Researcher: The target is the bacterial flagellar assembly factor FliW: MIKVKTTRFGEIDIDEKDVITLPAGIIGFPELKQYVLLDHDQDSPFKWLQALEDGAIAFVLINPLLFKPDYLVEVNEGEVGDLEIENEEDAVVSVIITMPSDPQKMTANLKAPVIFNLKNHKGRQIILNSSEYTTRHNIMEEMRKYTAQPKTGELDATIEQAKEETQEKKTSVGKSKVEKKG

The starting design is a 92-residue minibinder: GIKEIFKNFLEKTIKELDDVIEEIKREREEAKGDKKKYKKFKKLEKKAKKLKKKFKKHLKNIGKYSPDEAEFLLGESALNFGVVLVLLKIIQ

A model of the two together, with the target as the first chain:
């Protein structure tokens, strides 16, 4: 077990097998390369990507398919080759969100997803070439697009599948429980 | 402050969740002849009730949250509520 002192969660105990390495770090924080995914509530759509090397730094992640079912990550080998992904099913795609005080202004960075390899616990933030995605994509506006359009069964199935995949992959990657020491 | 905003959100959405849960119950009963649709509404009903329980717990504990915790939980709660509404619309 590794003890990490964090600003947001206090002191937490991390199983060494749950450590995720991002060799290139996160944009703005290239020096922070070791992380853990934290989730104190198994029903939460959010996960924290907590830096181990700086307890003050953590990012909020979400599966983008929960609010944008047509989100697509197209990458070449040079962009993700160091992740050594052999099968598409071993990759987890997440996006960093910004949570301001007004939840109607919550945004997701769809331009720069964070991709994880479940087998080797490596991750990488990449920048997509598509002009369709921005770094400040409004989450609530995306959700409203689906509540306003005529219904098809395909969209419902896609959202349910994304939620099941997020839950299943979270379990497969291994998750340290957050314990507050007061 | 942010805790007052979160409190107001919780109080409003707990009431809205009551209406949403009743709508889901009606849709589930109307879908008895459609096995897939009935199961989807049943799952959504359970999710909405669980979310309401979680919101009531937040409301009880709001005095103990820091401003940063309240801000995060407000965003999380708003997203979860939105997901319930999207799923309801899609299944209908």
């Amino acid at each position: 077990m590794i003890k990490v002192k964090t600003t947001r969660f206090g002191e937490i105990d991390i199983d060494e097998k749950d450590v995720i390495t991002l060799p290139a770090g996160i944009i703005g924080f290239p020096e922070l390369k070791q992380y853990v995914l934290l989730d104190h509530d198994q029903d939460s759509p959010f996960k924290w990507l907590q830096a181990l090397e700086d307890g003050a730094i953590a990012f909020v992640l979400i599966n983008p398919l929960l609010f944008k079912p047509d989100y697509l990550v197209e990458v070449n080998e040079g962009e993700v080759g160091d992740l050594e992904i052999e099968n598409e099913e071993d990759a987890v795609v997440s996006v960093i969100i910004t949570m301001p005080s007004d939840p109607q202004k919550m945004t997701a960075n769809l331009k720069a997803p964070v991709i994880f390899n479940l087998k080797n616990h490596k991750g990488r933030q990449i920048i997509l070439n598509s002009s369709e995605y921005t770094t400040r994509h409004n989450i609530m506006e995306e959700m409203r697009k689906y509540t306003a359009q005529p219904k098809t069964g395909e969209l419902d199935a896609t959202i349910e599948q994304a939620k099941e995949e997020t839950q299943e992959k979270k379990t497969s990657v291994g998750k340290s429980k957050v314990e507050k020491k007061g | 402050g942010i805790k007052e905003i979160f409190k107001n959100f919780l109080e409003k959405t707990i009431k809205e969740l009551d209406d949403v849960i009743e709508e889901i119950k009606r849709e589930r009963e109307e879908a008895k002849g459609d096995k897939k649709k009935y199961k989807k509404f049943k799952k959504l009903e359970k999710k909405a009730k669980k979310l309401k329980k979680k919101f009531k717990k937040h409301l009880k504990n709001i005095g103990k949250y820091s401003p940063d915790e309240a801000e995060f939980l407000l965003g999380e709660s708003a997203l979860n509520f939105g997901v319930v509404l999207v799923l309801l619309k899609i299944i209908q």

How does it sit?

Modeller: Every structure and binding outcome here comes from prediction rather than measurement. The binder's third helix makes most of the contacts, laying Phe72 and Leu79 against a largely nonpolar surface around the target's Phe46. From its second helix, Lys50 and Lys54 form salt bridges with target Asp43 and Asp41.

Researcher: Take binder isoleucine 2 to methionine and isoleucine 90 to alanine. Ile2 rests on target Ser101, and Ile90 grazes target Ile159. Is this mutant predicted to bind more or less avidly?

Modeller: About equally, so the starting design remains our reference. Met2 still meets target Ser101, and Ala90 lies against target Asp156. Binder Lys43 gains salt bridges to target Glu160 and Glu164, while binder Lys50 and Glu71 lose some contact, so the changes may offset each other.

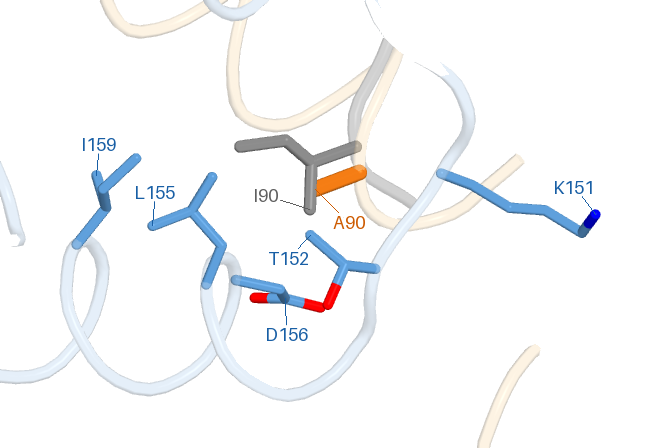
Isoleucine 90 to alanine, with the old side chain gray, the new one orange, and target residues including Asp156 and Ile159 blue. Only one of the repeated predictions is pictured each time, with dashes for its possible hydrogen bonds; the description keeps to bonds found in a majority of the models.

Researcher: Is phenylalanine 72 to leucine with valine 83 to phenylalanine a predicted improvement? Phe72 nestles among target His40, Phe46, Trp48, Val60 and Met99, and Val83 touches target Met143.

Modeller: No, a step backward, with no reliable pose. Leucine may underfill that aromatic pocket, or a ring at 83 may crowd the interface.

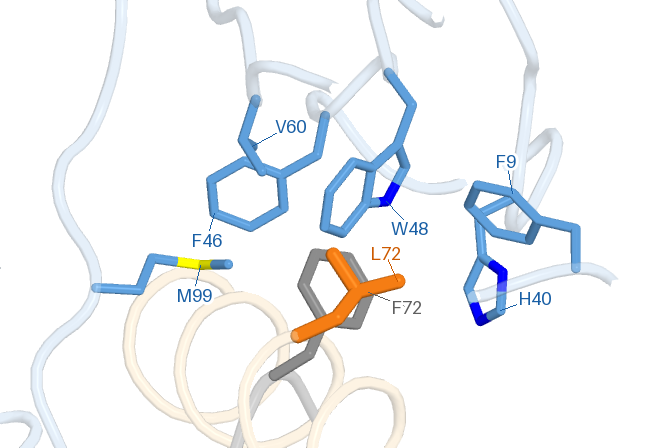
Phenylalanine 72 to leucine, among target His40, Phe46, Trp48, Val60 and Met99.

Researcher: Is leucine 74 to proline with leucine 87 to isoleucine worth pursuing? Leu74 leans on target Pro103, while Leu87 has no consistent partner.

Modeller: No, it is predicted to bind worse, and its placement is uncertain. Proline lacks a backbone amide hydrogen and may distort the third helix, though the two mutations aren't separated.

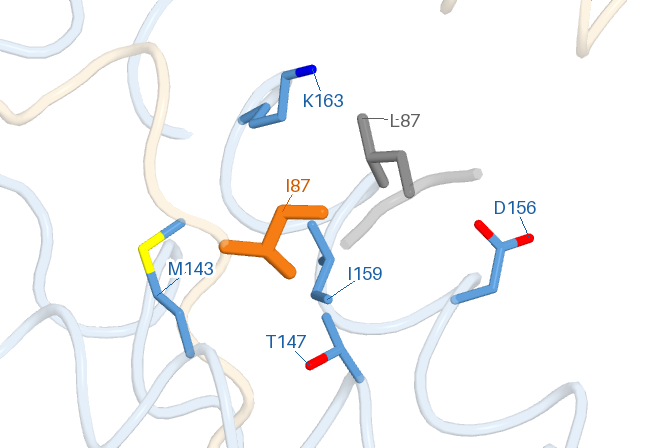
Leucine 87 to isoleucine, overlaid on the earlier pose near target Met143, Ile159 and Lys163.

Researcher: Which way does affinity move with aspartate 68 to tryptophan and phenylalanine 72 to methionine? Asp68 brushes target Arg8, and Phe72 occupies the pocket by target Trp48.

Modeller: Downward, in the prediction, and no clear pose emerges. Flexible methionine may be a poor substitute for a flat ring, although the bulky tryptophan could contribute.

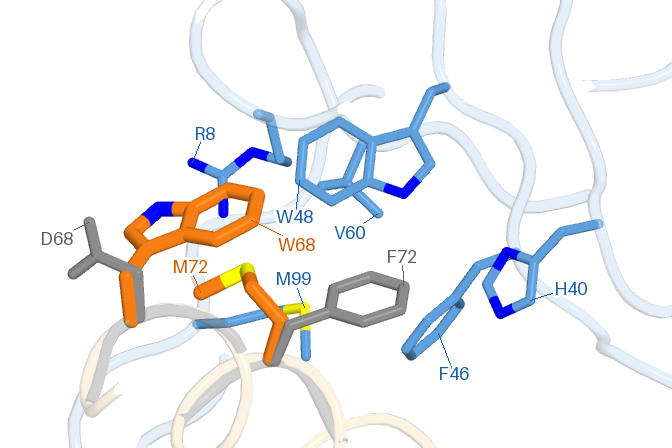
Phenylalanine 72 to methionine and aspartate 68 to tryptophan, overlaid on the earlier pose near target Arg8, Phe46 and Trp48.

Researcher: Where does binding go with glutamate 76 to methionine and valine 86 to glutamate? Glu76 hydrogen-bonds to target Ser44 and touches target Phe46; Val86 contacts target Met143 and Thr147.

Modeller: Predicted binding falls, without a dependable pose. Methionine gives up the hydrogen-bonding carboxylate, and glutamate brings charge to a largely nonpolar contact. Either could be costly.

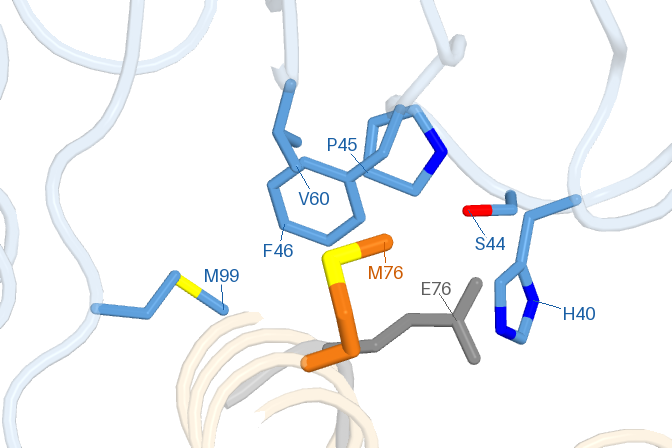
Glutamate 76 to methionine, near target His40, Ser44 and Phe46.

Researcher: Does leucine 74 to valine with leucine 85 to aspartate weaken or strengthen the grip? Leu74 sits on target Pro103, and Leu85 just reaches target Thr147.

Modeller: Neither; the modelled grip is essentially unchanged, and the reference stays. The pose differs, however: Val74 meets target Ser101, while Asp85 hydrogen-bonds to target Gln104 and touches target Met140. These contacts may compensate for the old ones.

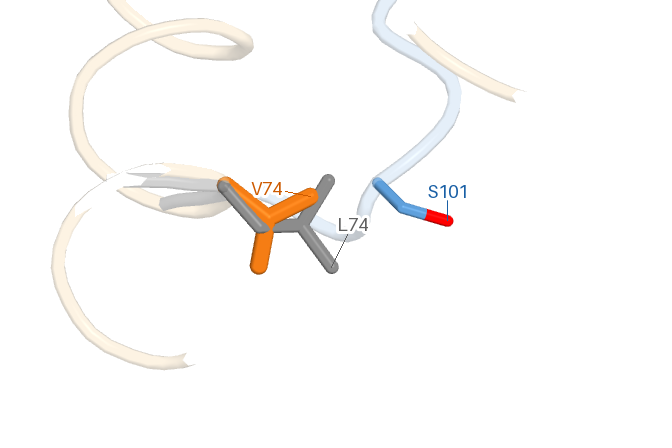
Leucine 74 to valine beside target Ser101, with the old binder overlaid on the new pose.

Researcher: Consider lysine 54 to glutamine and leucine 79 to asparagine. Lys54 pairs with target Asp41, and Leu79 lies against target Pro45, Phe46, Ile62 and Met143. Does this mutant bind more or less avidly?

Modeller: Less avidly, by prediction, with no trustworthy placement. A polar amide probably suits that greasy patch poorly, and neutral glutamine cannot keep the salt bridge.

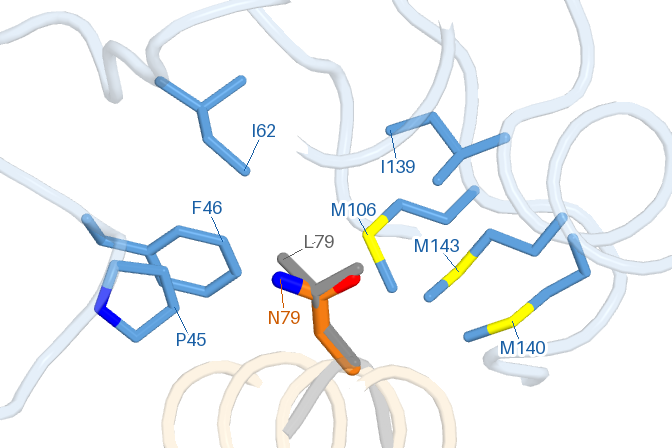
Leucine 79 to asparagine, overlaid on the earlier pose among target Pro45, Phe46, Ile62 and Met143.

Researcher: Would glutamate 71 to arginine with glycine 82 to valine improve on the reference? Glu71 touches target Pro100 and hydrogen-bonds to target Ser101; Gly82 skims target Met143.

Modeller: No, it is a predicted setback, and the pose is unresolved. Valine adds bulk where the helix may need a close approach, but the charge reversal at 71 could also matter.

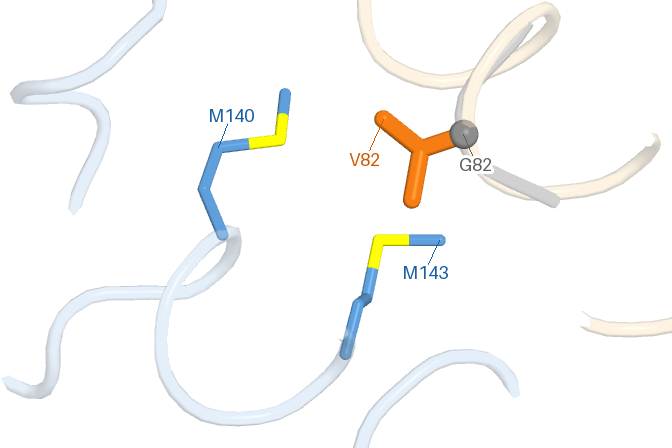
Glycine 82 to valine, overlaid on the earlier pose near target Met140 and Met143.

Researcher: Is leucine 79 to valine with asparagine 80 to tyrosine worth pursuing? Leu79 covers the patch around target Phe46 and Ile62, and Asn80 touches target Pro45.

Modeller: Yes, it is predicted to bind far better and becomes the reference. Val79 keeps target Pro45, Phe46 and Met143, exchanging Ile62 for Met106. Tyr80 lies across target Asp43 and Pro45. Its ring plausibly covers more surface while valine preserves the nonpolar fit, but neither can be credited alone.

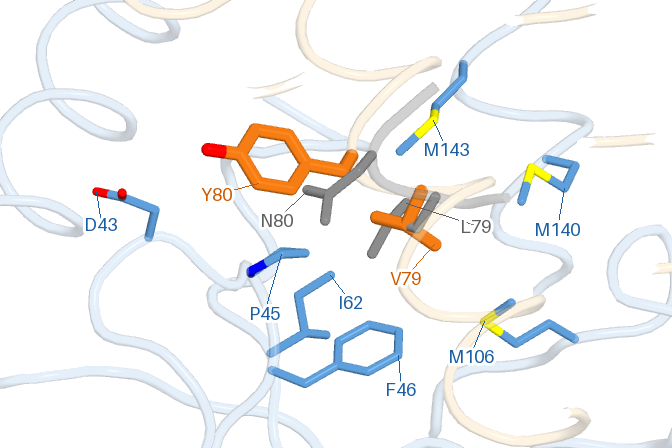
Leucine 79 to valine and asparagine 80 to tyrosine, near target Asp43, Pro45, Phe46 and Met106.

Researcher: Which way does affinity move with lysine 40 to tyrosine and lysine 89 to serine? In this reference, Lys40 on the second helix forms a salt bridge with target Glu160, and Lys89 rests on target Thr147.

Modeller: Computed affinity moves downward. Tyr40 only brushes target Lys163, and Ser89 scarcely reaches target Tyr146 and Thr147. Losing the charge pair, the long side chain's reach, or both may explain it.

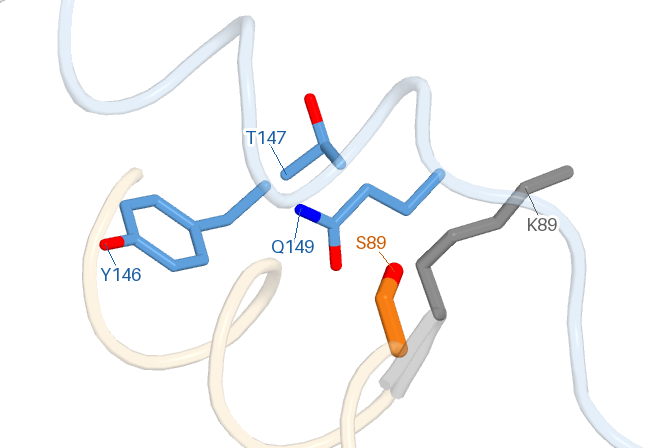
Lysine 89 to serine, near target Tyr146, Thr147 and Gln149.

Researcher: And binding with isoleucine 2 to lysine and glutamate 27 to lysine, both in the first helix? Ile2 now only grazes target Ser101, and Glu27 has no lasting target contact.

Modeller: Predicted binding drops. Lys2 grazes the same serine and Lys27 finds no regular partner, so the contacts don't explain it.

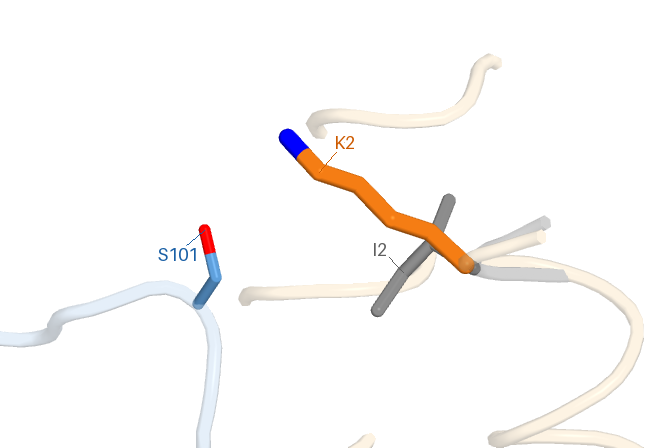
Isoleucine 2 to lysine, beside target Ser101.

Researcher: Does phenylalanine 72 to methionine with isoleucine 90 to alanine strengthen or weaken the grip? Phe72 fills its pocket, and Ile90 now lies against target Asp156 and Ile159.

Modeller: It greatly weakens the predicted grip. Met72 keeps target His40, Trp48 and Met99 but loses Phe46 and Val60, while Ala90 loses target Ile159. That alanine is tolerated in the first mutant, which points toward the missing ring, though the background differs.

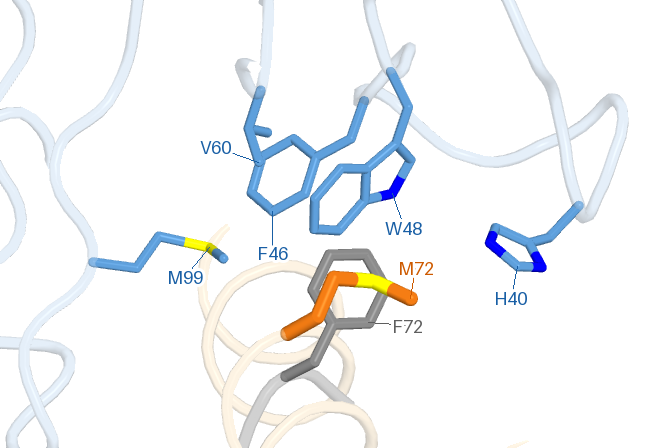
Phenylalanine 72 to methionine, among target His40, Phe46, Trp48, Val60 and Met99.

Researcher: Take leucine 87 to glutamate and lysine 89 to arginine. Leu87 now touches target Lys163, and Lys89 target Thr147. Is binding more or less avid?

Modeller: More avid, as modelled, and both mutations join the reference. Arg89 stays on target Thr147, and Glu87 has no stable contact. An acid may suit the nearby target lysine, but these contacts leave the gain unexplained.

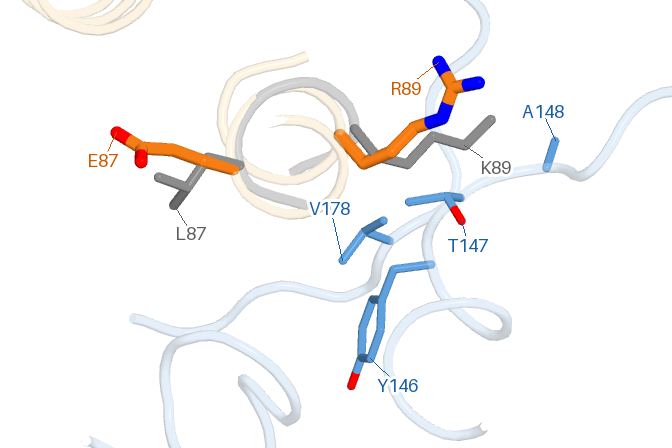
Lysine 89 to arginine and leucine 87 to glutamate, with target Tyr146 and Thr147 drawn and the old binder overlaid on the new pose.

Researcher: Is phenylalanine 9 to tyrosine with glycine 82 to methionine an improvement? Binder Phe9 has no persistent target contact, and Gly82 lightly touches target Met143.

Modeller: No, a predicted step backward. Tyr9 still lacks a partner. Met82 reaches target Met143 and Arg144, and binder Val83 moves from target Leu66 to Met143. The added bulk may disturb how the helix sits, despite the extra contact.

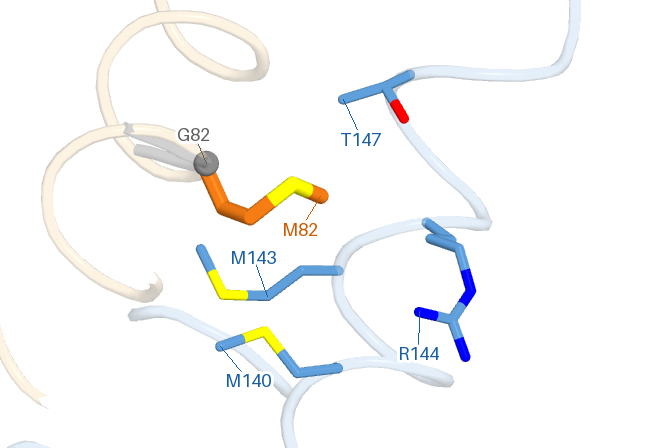
Glycine 82 to methionine near target Met143 and Arg144, with the old binder overlaid on the new pose.

Researcher: Is valine 79 to tryptophan with glycine 82 to tyrosine worth pursuing? Val79 contacts target Pro45, Phe46 and Met106, and Gly82 skims target Met143.

Modeller: No, it is expected to bind far worse. Trp79 spreads onto target Ile62, Leu66, Phe67, Ile139 and Met143, and Tyr82 meets target Met140 and Met143. But the pose shifts: binder Lys50 and Tyr80 lose interactions with target Asp43, and binder Glu71 with target Ser101. The large rings probably push the helix out of position.

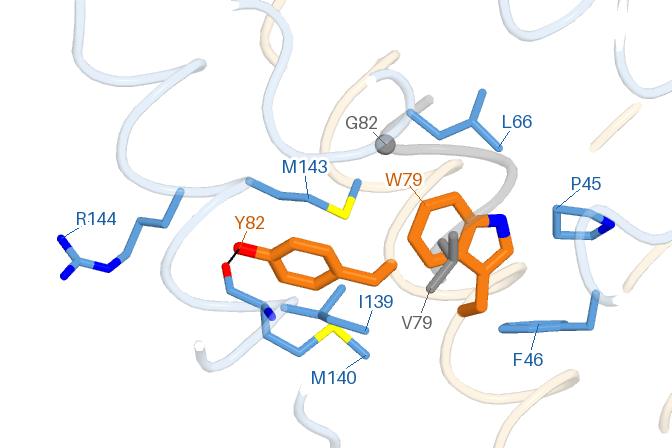
Valine 79 to tryptophan and glycine 82 to tyrosine, near target Phe46, Leu66, Met140 and Met143.

Researcher: Which way does affinity move with glutamate 71 to leucine and valine 83 to leucine? Glu71 rests on target Ser101, and Val83 on target Leu66.

Modeller: Upward, in the prediction, making this the reference. Leu71 only brushes target Met99, Pro100 and Ser101, while Leu83 spans target Pro45 and Met143. Binder Ala78 gains target Met140, and binder Tyr80 switches its hydrogen bond from the backbone of target Asp43 to that of Ser44, although binder Lys50 loses its salt bridge. Leucine may fill the space at 83 better and favors a helix more than valine does, but its effect isn't isolated.

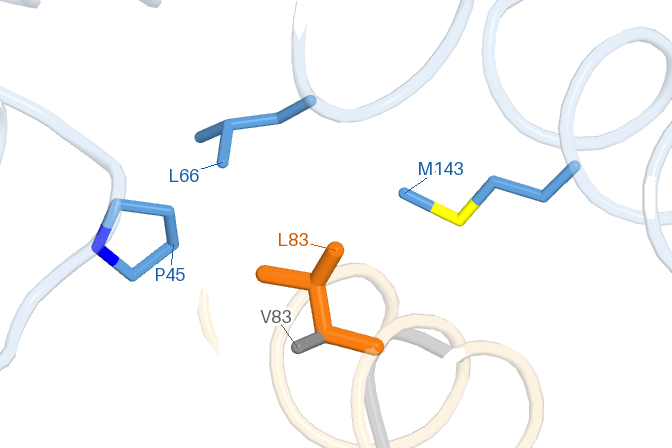
Valine 83 to leucine near target Pro45, Leu66 and Met143, with the old binder overlaid on the new pose.

Researcher: Which design is best overall?

Modeller: That one, predicted to bind far better than the start, with a confidently modelled interface. It carries Leu71, Val79, Tyr80, Leu83, Glu87 and Arg89: GIKEIFKNFLEKTIKELDDVIEEIKREREEAKGDKKKYKKFKKLEKKAKKLKKKFKKHLKNIGKYSPDEALFLLGESAVYFGLVLVELRIIQ

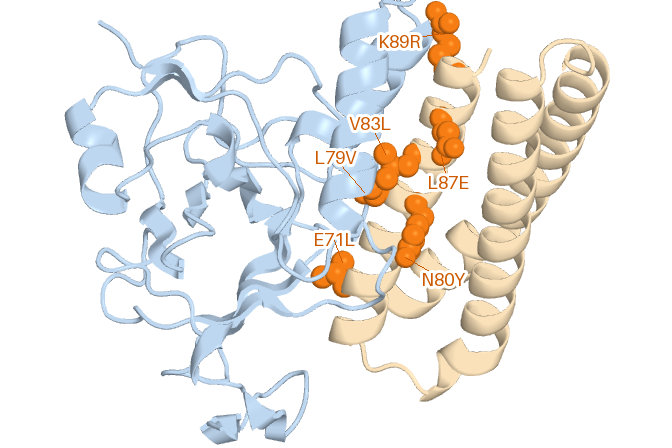
The final complex, with the target pale blue, the binder pale orange, and side chains that differ from the start as orange spheres.

Researcher: What does FliW want from a binder?

Modeller: The predictions favor a helix anchored by phenylalanine at 72, in the pocket around target Phe46 and Trp48. They favor moderate nonpolar side chains at 79, 83 and 86, along target Pro45 and Met143, and tyrosine at 80 over target Asp43 to Pro45. Polar contacts border these in the final design: binder Glu76 hydrogen-bonds to target His40 and Ser44, binder Lys54 and Glu87 pair with target Asp41 and Lys163, and binder Arg89 bonds to the backbone of target Thr147 and Gln149.

Since the mutations come in pairs, lessons about single positions remain inferences. Still, the predictions argue against losing the ring at 72, proline at 74, polar or very large residues at 79, charge at 86, and bulk in place of glycine at 82.